Target, a Gfa-like protein from Pseudahrensia aquimaris: MVKTGSCLCGAVKYETRGQLRPVVACHCNQCRKLTGHHMAATASLLKDFAITKDEGLKWYASSDSAKRGFCGNCGAQMFWQHNDAPHISITAGTLDDDRDIGFWGHIFCADKGHYYDIPDDQIQCNEKPADYPALKE

Starting antibody Fv: VH: EVKLVESGGGLGQPGGSLRLSCATSGFKFSLFHMNWARQPPGKALEWLGFIMSKLGGDTTEYSASVKGRFTISRDNSQGILYLQMNTLRAEDSATYYCAREGLFVMAYWGQGTSVTVSS VL: DVLMTQTPLSLPVSLGDQASISCRFSQSLPDYFNEDFLEWYLQKSGQSPKLLIYKFSERFSGVPDRFSGSGSGTDFTLKISRVEAEDLGVYYCFQNLYSSNTFGGGTKLEIK

Computed backbone of the complex, before any changes:
């Protein structure tokens, strides 16, 4: 039930317990510029989330309503958080063991890069859809 | 070494207020969820509530027995956890403990501070 | 509210005995935690509580292997295979479910 994760260099580490949201791949312009492709993220409720090492952790206010956590030493993009939300998004590639986490689909595909295709059997939304797989409190 | 030291206990009056502090050292306080518990003399332990780490803001959870009367807060720059106890009752007489979470469990406890509410 | 019943309230033993302490719940608990919500604590006379077992069966760092936890559903047990003098004190089960966090009533393990 407890899952662990880190940035590449280990200067930022975290733990989660309980449910994780299925992975959602975000193709918006911010996510593309920050990662070089898209941002595939799971999410946890903040009460089920703990940063255990923050020596490298930096925050960037990416809009008036959201911030992004990254490692200032190795550059890993790690977190996205809407202000005052009870949950935090976690880049799926930073998990130490991702075998139990499902994939939901793709959002903000209106901004998707042109150099690749998404398989037809995966959910593809131009914006954030009404049936977004929200975490239960 | 992880260290937690409660203070601010003493004699209170029914209907009055007291504020307890939990001074911490040996760890980066802001990263951790923190808890309060109490133990009336000769009775079982009772969990009171917790407050999330700095990332969770001022978000708190309380037991039904103290919700609305007690407020948990934290000073992340000084590494101090607080319990504001309002509308004191005789049944609030107890030793009060703070505890730090590790792996989402109360792994480290302070030594406690005693509160007596005169009837 | 979930009622926790911890038995016995007092458990007199001789050193070297096996001891068994029960924690029982009045209703089923959330499935997505499985049994990971249950913890056991020991409080020795005049001391603060110490964590022994979490996730119903996992020993915390430094806890001797004579302590074991088991259970499922609504029934959980702490066993001590051979009681030693340092094991005496009051044992509490604990439900770790946020605002429903609750200690059991306690079991005093003492010399008969």
């Amino acid at each position: 039930m407890v899952k662990t994760g880190s940035c590449l260099c280990g200067a930022v580490k975290y733990e989660t317990r309980g449910q994780l949201r299925p992975v959602v791949a975000c193709h918006c312009n911010q996510c593309r510029k920050l990662t070089g492709h898209h941002m595939a993220a799971t999410a946890s409720l903040l009460k089920d989330f703990a940063i255990t090492k923050d020596e490298g952790l930096k925050w960037y206010a990416s809009s008036d309503s959201a911030k992004r956590g990254f490692c200032g030493n190795c550059g890993a993009q790690m977190f996205w958080q809407h202000n005052d939300a009870p949950h935090i998004s976690i880049t799926a590639g930073t998990l130490d063991d991702d075998r139990d986490i499902g994939f939901w689909g793709h959002i903000f595909c209106a901004d998707k890069g042109h150099y690749y295709d998404i398989p037809d059997d995966q959910i593809q939304c131009n914006e954030k859809p009404a049936d977004y797989p929200a975490l239960k409190e | 070494e992880v260290k937690l030291v409660e203070s601010g206990g003493g004699l209170g009056q029914p209907g009055g207020s007291l504020r307890l502090s939990c001074a911490t050292s040996g760890f980066k306080f802001s990263l951790f969820h923190m808890n309060w518990a109490r133990q009336p003399p000769g009775k079982a332990l009772e969990w009171l509530g917790f407050i999330m780490s700095k990332l969770g803001g001022d978000t708190t959870e309380y037991s039904a027995s103290v919700k609305g009367r007690f407020t948990i807060s934290r000073d992340n720059s000084q590494g101090i956890l607080y319990l504001q106890m309002n509308t004191l009752r005789a049944e609030d007489s107890a030793t009060y403990y703070c505890a730090r979470e590790g792996l989402f469990v109360m792994a480290y406890w302070g030594q406690g501070t005693s509160v007596t509410v005169s009837s | 509210d979930v009622l926790m019943t911890q038995t016995p309230l007092s458990l007199p033993v001789s050193l070297g005995d096996q001891a068994s302490i029960s924690c029982r719940f009045s209703q089923s608990l959330p499935d997505y935690f499985n049994e990971d919500f249950l913890e056991w604590y020991l409080q020795k006379s005049g001391q603060s509580p110490k964590l022994l077992i979490y996730k119903f069966s996992e020993r915390f760092s430094g806890v001797p292997d004579r302590f074991s936890g088991s259970g499922s559903g609504t029934d959980f047990t702490l066993k001590i295979s051979r009681v030693e003098a340092e094991d005496l004190g009051v044992y509490y089960c604990f439900q770790n479910l946020y605002s429903s966090n609750t200690f059991g009533g306690g079991t005093k393990l003492e010399i008969k």

The site spans target strands containing Glu15, Thr16 and Phe49 to Thr52, together with loops bearing Met1, Val2, Arg17, Gly18, Leu46 to Asp48, Asp54 and Glu55. Leu46, Phe49, Ile51 and Trp59 form a hydrophobic patch among these charges.

All structures are computed, and each effect reflects a model's score for the interface, not a measurement. Numbering is sequential along each chain. Antibody residues are marked VH or VL, and unmarked residues belong to the target. Each candidate is made from and compared with the parent, the best design at that point.

## Candidate 1

The mutations are VH leucine 55 to asparagine and VL aspartate 36 to asparagine. VH Leu55, in CDR-H2, rests against Leu46, Phe49 and Trp59, while VL Asp36 only grazes Met1. The candidate is a far poorer predicted binder and cannot be placed reliably on the target. A polar amide probably suits the hydrophobic patch badly, although the two effects are not separated.

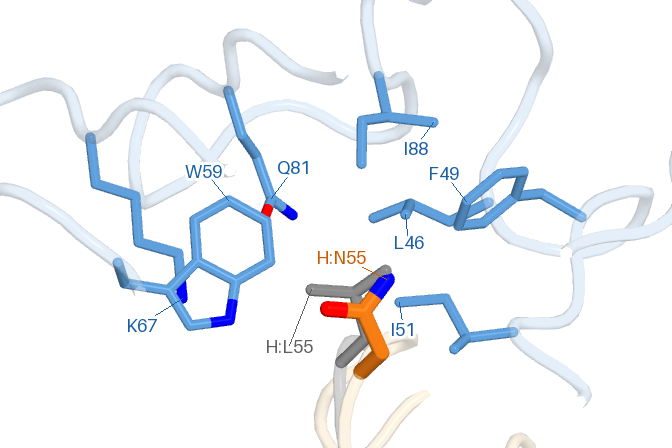
VH leucine 55 to asparagine near Leu46, Phe49 and Trp59, with the old side chain gray, the new one orange and target residues blue. Only one of the repeated predictions is pictured each time, with dashes for its possible hydrogen bonds; the discussion ignores those that don't recur across predictions.

## Candidate 2

VH leucine 31 to valine is paired with VL tyrosine 32 to arginine. The CDR-H1 leucine contacts Ile51 and Asp54, and the tyrosine has no lasting partner. This candidate ranks much lower, with an uncertain binding mode. Valine may be too short to reach Ile51, but the added charge could also contribute.

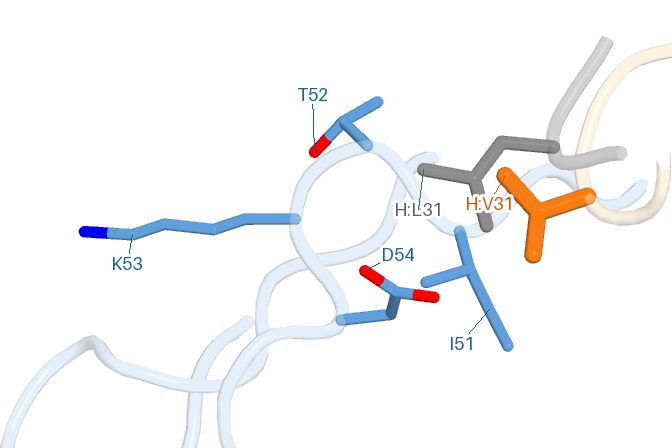
VH leucine 31 to valine beside Ile51 and Asp54.

## Candidate 3

Here the mutations are VL lysine 55 to isoleucine and VL tyrosine 98 to tryptophan. The lysine touches Val2, while the CDR-L3 tyrosine hydrogen-bonds to Arg17 and Asp48 and lies against Arg17 and Lys47. The pair is predicted to be tolerated, with essentially no change in rank.

VL Ile55 contacts Met1 and Val2, VL Trp98 keeps only Lys47, and VL Tyr32 reaches Gln19. The added packing may offset the lost hydrogen bonds. The parent is retained.

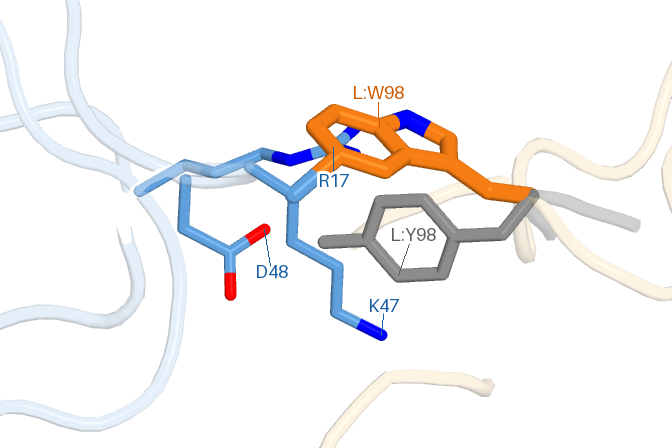
VL tyrosine 98 to tryptophan with Arg17, Lys47 and Asp48.

## Candidate 4

VH leucine 55 to phenylalanine, at the hydrophobic patch, accompanies VH phenylalanine 104 to tyrosine. VH Phe104, in CDR-H3, sits between Glu15 to Arg17 and Asp48 to Ala50. A much weaker binder is expected, and no dependable complex emerges. Both replacements are larger, so crowding at either position is plausible.

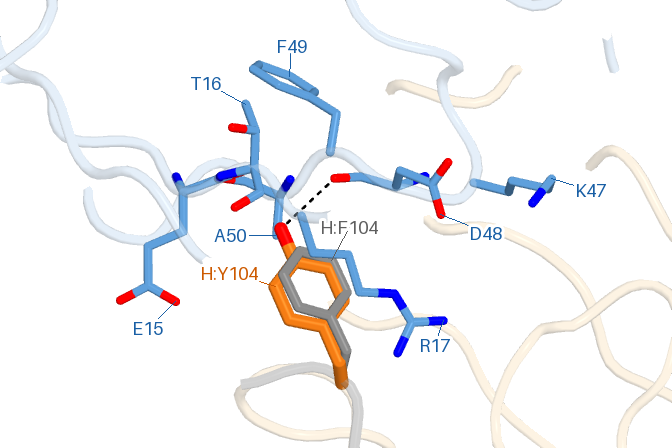
VH phenylalanine 104 to tyrosine among Glu15 to Arg17 and Lys47 to Ala50.

## Candidate 5

VH leucine 55 to lysine is combined with VL tyrosine 98 to tryptophan, altering the contacts with the hydrophobic patch and with Arg17, Lys47 and Asp48. The candidate is far inferior by the score, and its placement is unresolved. Because the tryptophan is tolerated in candidate 3, suspicion falls on the lysine, which would bring a charge against nonpolar side chains.

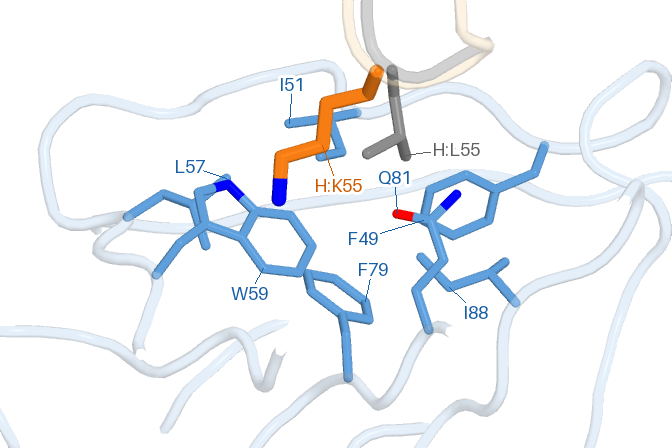
VH leucine 55 to lysine, overlaid on the parent's pose, near Phe49, Ile51 and Trp59.

## Candidate 6

The mutations are VH phenylalanine 104 to valine and VL asparagine 34 to leucine. The ring lies between the Thr16 and Phe49 segments, whereas the asparagine just brushes Met1. The result is a poorer predicted binder without a well-defined orientation. A short, branched valine may underfill the ring's space, though the VL mutation cannot be excluded.

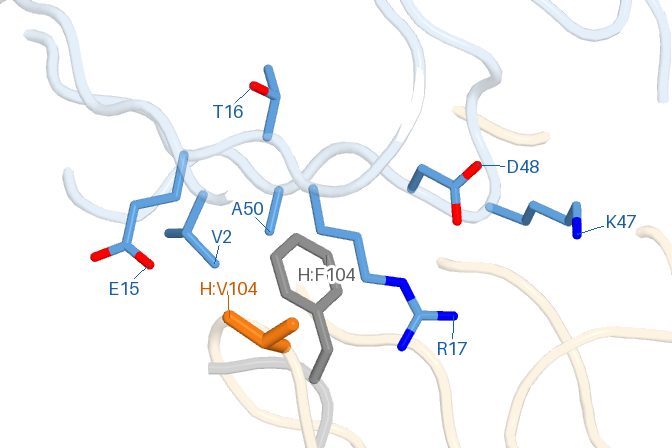
VH phenylalanine 104 to valine near Thr16, Arg17, Asp48 and Ala50.

## Candidate 7

This candidate carries VH lysine 28 to histidine and VH methionine 52 to tyrosine. The lysine forms a salt bridge with Asp54, and the methionine leans on Leu46 and Lys47. Together they are predicted to be severely damaging, leaving no trustworthy model of the complex. Mostly neutral histidine would replace the charge poorly, and a rigid ring may not fit where methionine does.

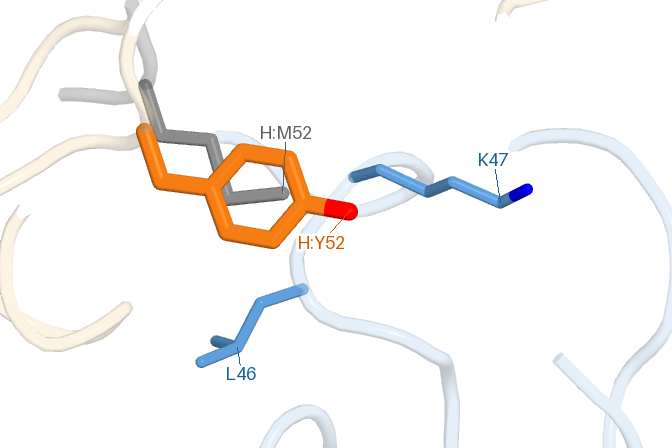
VH methionine 52 to tyrosine beside Leu46 and Lys47.

## Candidate 8

VH leucine 31 to phenylalanine is made with VH phenylalanine 104 to leucine. The former position meets Ile51 and Asp54, and the latter the Thr16 and Phe49 segments. The candidate ranks far below the parent, and its contacts cannot be assigned. A ring at VH 31 may crowd Ile51, but the pairing leaves the cause open.

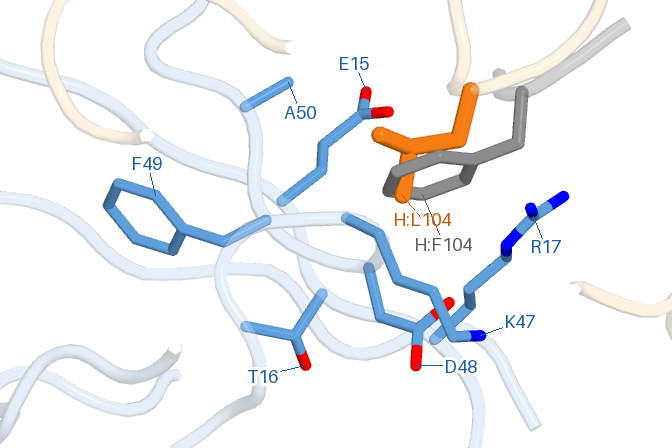
VH phenylalanine 104 to leucine among Glu15 to Arg17 and Lys47 to Ala50.

## Candidate 9

VH phenylalanine 104 to aspartate comes with VL tyrosine 32 to leucine. The phenylalanine's neighbours include Glu15, Asp48 and Phe49, while the tyrosine makes no consistent contact. Predicted binding is much weaker, and the docking is uncertain. A carboxylate at VH 104 would likely give up nonpolar packing and be repelled by the two nearby acids.

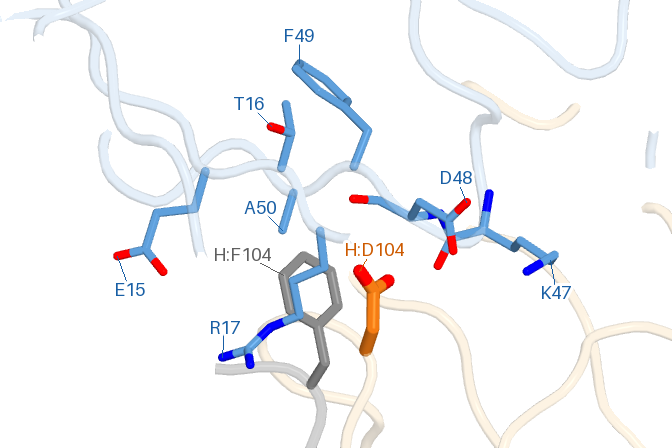
VH phenylalanine 104 to aspartate near Glu15, Arg17, Asp48 and Phe49.

## Candidate 10

The mutations are VH serine 30 to arginine and VH methionine 52 to leucine. The serine has no regular target partner, and the methionine contacts Leu46 and Lys47. This candidate is superior by the score and becomes the parent.

VH Arg30 forms a salt bridge with Asp54, VH Lys28 adds one with Glu55, and VH Leu52 preserves the methionine's contacts. VL Tyr98 lets go of Arg17. Better charge pairing with the acidic loop is a likely explanation, although the leucine may also help.

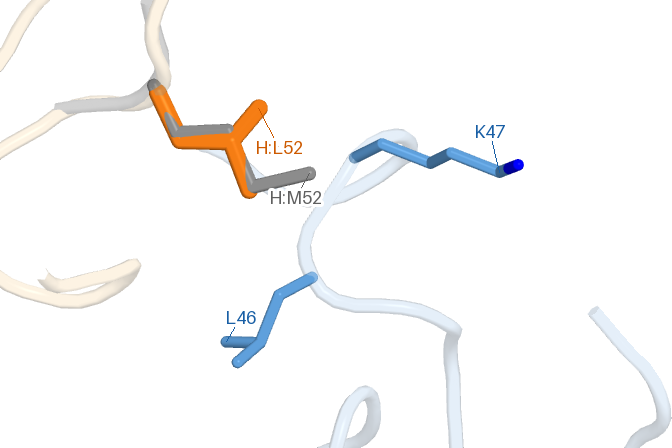
VH methionine 52 to leucine beside Leu46 and Lys47.

## Candidate 11

In CDR-L3, VL asparagine 96 to serine is joined by VL serine 100 to proline. The asparagine hydrogen-bonds to Arg17, and the serine does not consistently reach the target. The candidate is expected to be a stronger binder, so both mutations are carried forward.

VL Ser96 keeps the hydrogen bond, and VL Pro100 remains out of contact. VH Phe50 now meets Lys47, while Arg17 gains packing from VL Phe37 and a backbone hydrogen bond with VH Phe104. VL Tyr98 releases Lys47 and Asp48. The benefit appears indirect, perhaps through a reshaped or stiffer loop.

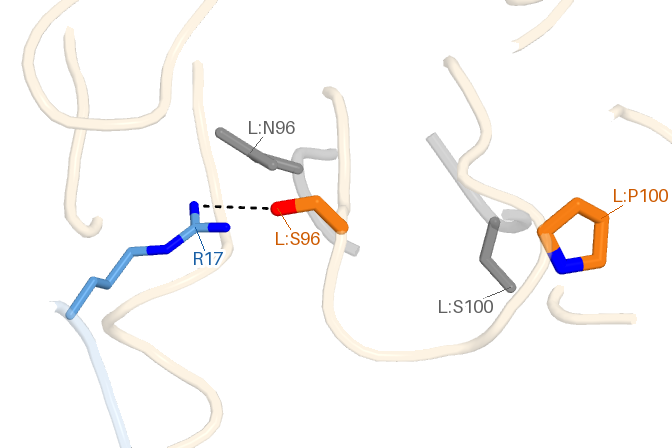
VL asparagine 96 to serine and VL serine 100 to proline, with Arg17.

## Candidate 12

VH serine 53 to asparagine and VH glycine 56 to alanine both fall in CDR-H2. The serine lacks a stable contact, and the glycine skims Leu46. The candidate ranks lower than the parent.

VH Ala56 settles against Leu46 and VH Asn53 grazes Phe49. However, VH Leu31 loses Ile51, VH Phe50 loses Lys47 and VH Leu52 loses Leu46. The extra bulk may displace a closely fitted loop.

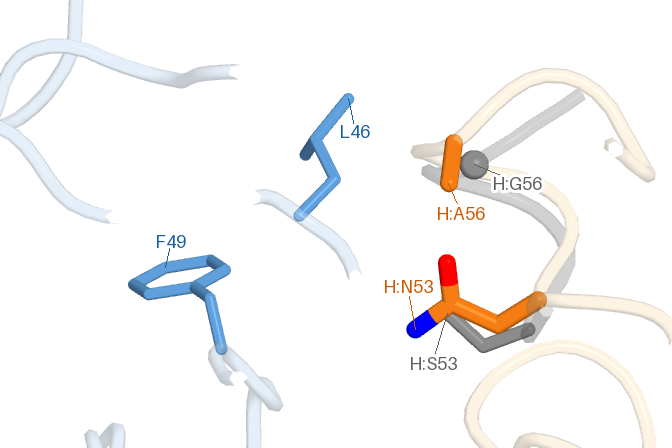
VH glycine 56 to alanine and VH serine 53 to asparagine near Leu46 and Phe49.

## Candidate 13

VH glycine 56 to alanine, at the edge of Leu46, is now paired with VL asparagine 101 to phenylalanine, at a position with no persistent contact. The combination is a poorer predicted binder.

VH Ala56 contacts Leu46, VL Phe101 contacts Lys47, and VL Ser96 adds a backbone hydrogen bond with Arg17. These gains do not explain the decline. Both alanine candidates fall behind, suggesting that the loop needs glycine's flexibility, though neither isolates it.

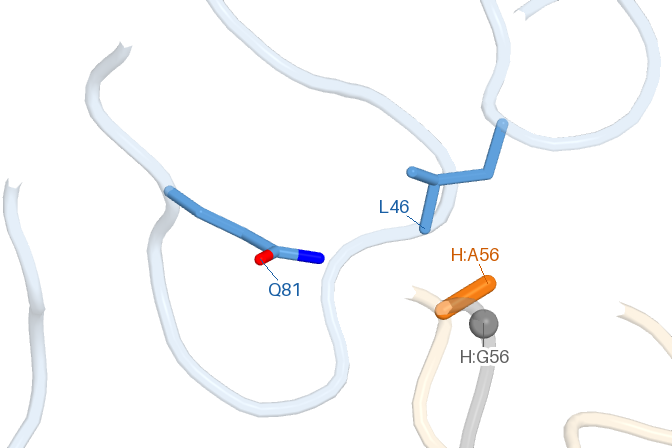
VH glycine 56 to alanine with Leu46 and Gln81.

## Candidate 14

VH phenylalanine 104 to leucine is combined with VL phenylalanine 37 to tyrosine. The VH ring spans Glu15 to Arg17 and Asp48 to Ala50, and the VL ring lies against Arg17, Gly18 and Asp48. The pair is predicted to be advantageous and defines the new parent.

VL Tyr37 keeps its packing and adds a hydrogen bond to Asp48. VH Leu104 gives up Glu15 and Ala50 but retains the other contacts, including the backbone bond with Arg17. VH Leu103 gains Val2, VL Asp36 touches Gly18 and hydrogen-bonds to its backbone, and VH Leu31 loses Ile51.

The new hydroxyl plausibly helps, but its share is not isolated. Since leucine is accommodated here, the drop in candidate 8 may stem from VH Phe31 or from the different parent.

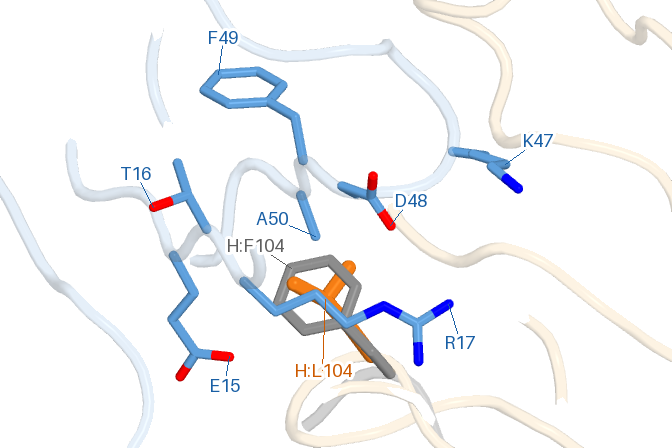
VH phenylalanine 104 to leucine near Thr16, Arg17, Asp48 and Phe49.

## Candidate 15

The mutations are VL glutamate 58 to aspartate and VL leucine 97 to phenylalanine. The glutamate hydrogen-bonds to the Met1 backbone, and the leucine lightly touches Lys47. By the score the candidate is about level with the parent, which is kept.

Neither new residue holds a contact, and VL Asp36 loses its hydrogen bond to Gly18, while VL Lys55 gains packing with Met1. These peripheral interactions seem to be exchangeable at little cost.

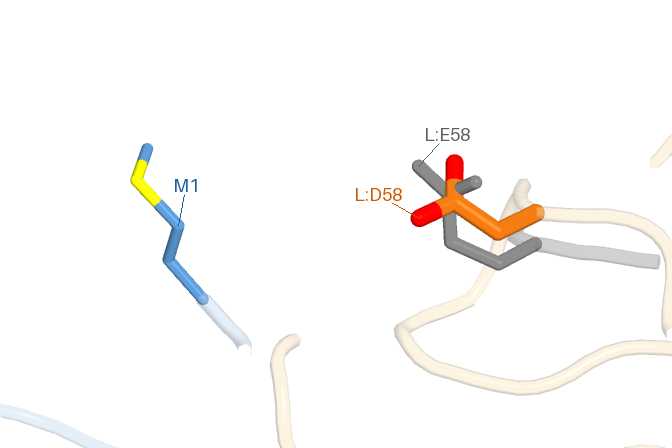
VL glutamate 58 to aspartate near Met1.

## Resulting design and target preferences

Candidate 14 is the best design overall, ranking far above the start with a confidently predicted interface. It carries VH Arg30, Leu52 and Leu104, and VL Tyr37, Ser96 and Pro100.

Its sequence is: VH: EVKLVESGGGLGQPGGSLRLSCATSGFKFRLFHMNWARQPPGKALEWLGFILSKLGGDTTEYSASVKGRFTISRDNSQGILYLQMNTLRAEDSATYYCAREGLLVMAYWGQGTSVTVSS VL: DVLMTQTPLSLPVSLGDQASISCRFSQSLPDYFNEDYLEWYLQKSGQSPKLLIYKFSERFSGVPDRFSGSGSGTDFTLKISRVEAEDLGVYYCFQSLYSPNTFGGGTKLEIK

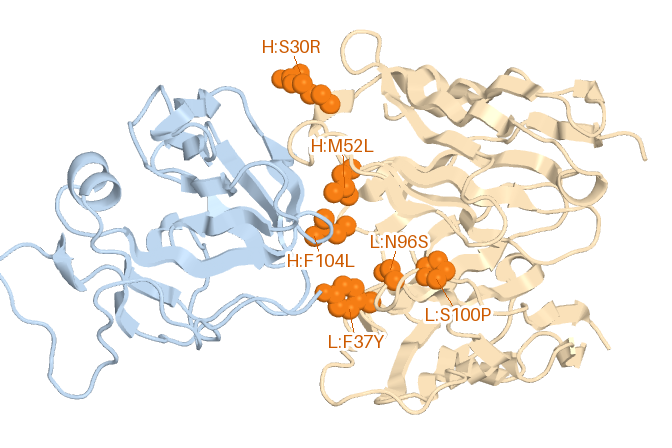
The final complex, with the target pale blue, the antibody pale orange and side chains that differ from the start as orange spheres.

The predictions favor medium-sized aliphatic side chains at the core: VH Leu55 against Leu46, Phe49, Ile51 and Trp59, and VH Leu52 against Leu46 and Lys47. VH 104 accommodates leucine or phenylalanine between Thr16 and Phe49.

Around this core, they favor positive charges at VH 28 and 30 facing Asp54 and Glu55. VH His33 hydrogen-bonds to the backbone of Leu46 and Phe49. Arg17 and Asp48 suit polar partners, with VL Glu39 and VL Ser96 engaging the arginine and VL Tyr37 the aspartate. Contacts near Met1 appear more forgiving.

Although paired mutations limit individual attribution, the predictions argue against polar, charged or aromatic residues at VH 55, and against valine, aspartate or tyrosine at VH 104. They also disfavor a ring at VH 52 and replacing VH Leu31 or VH Gly56, even where a larger side chain adds a contact.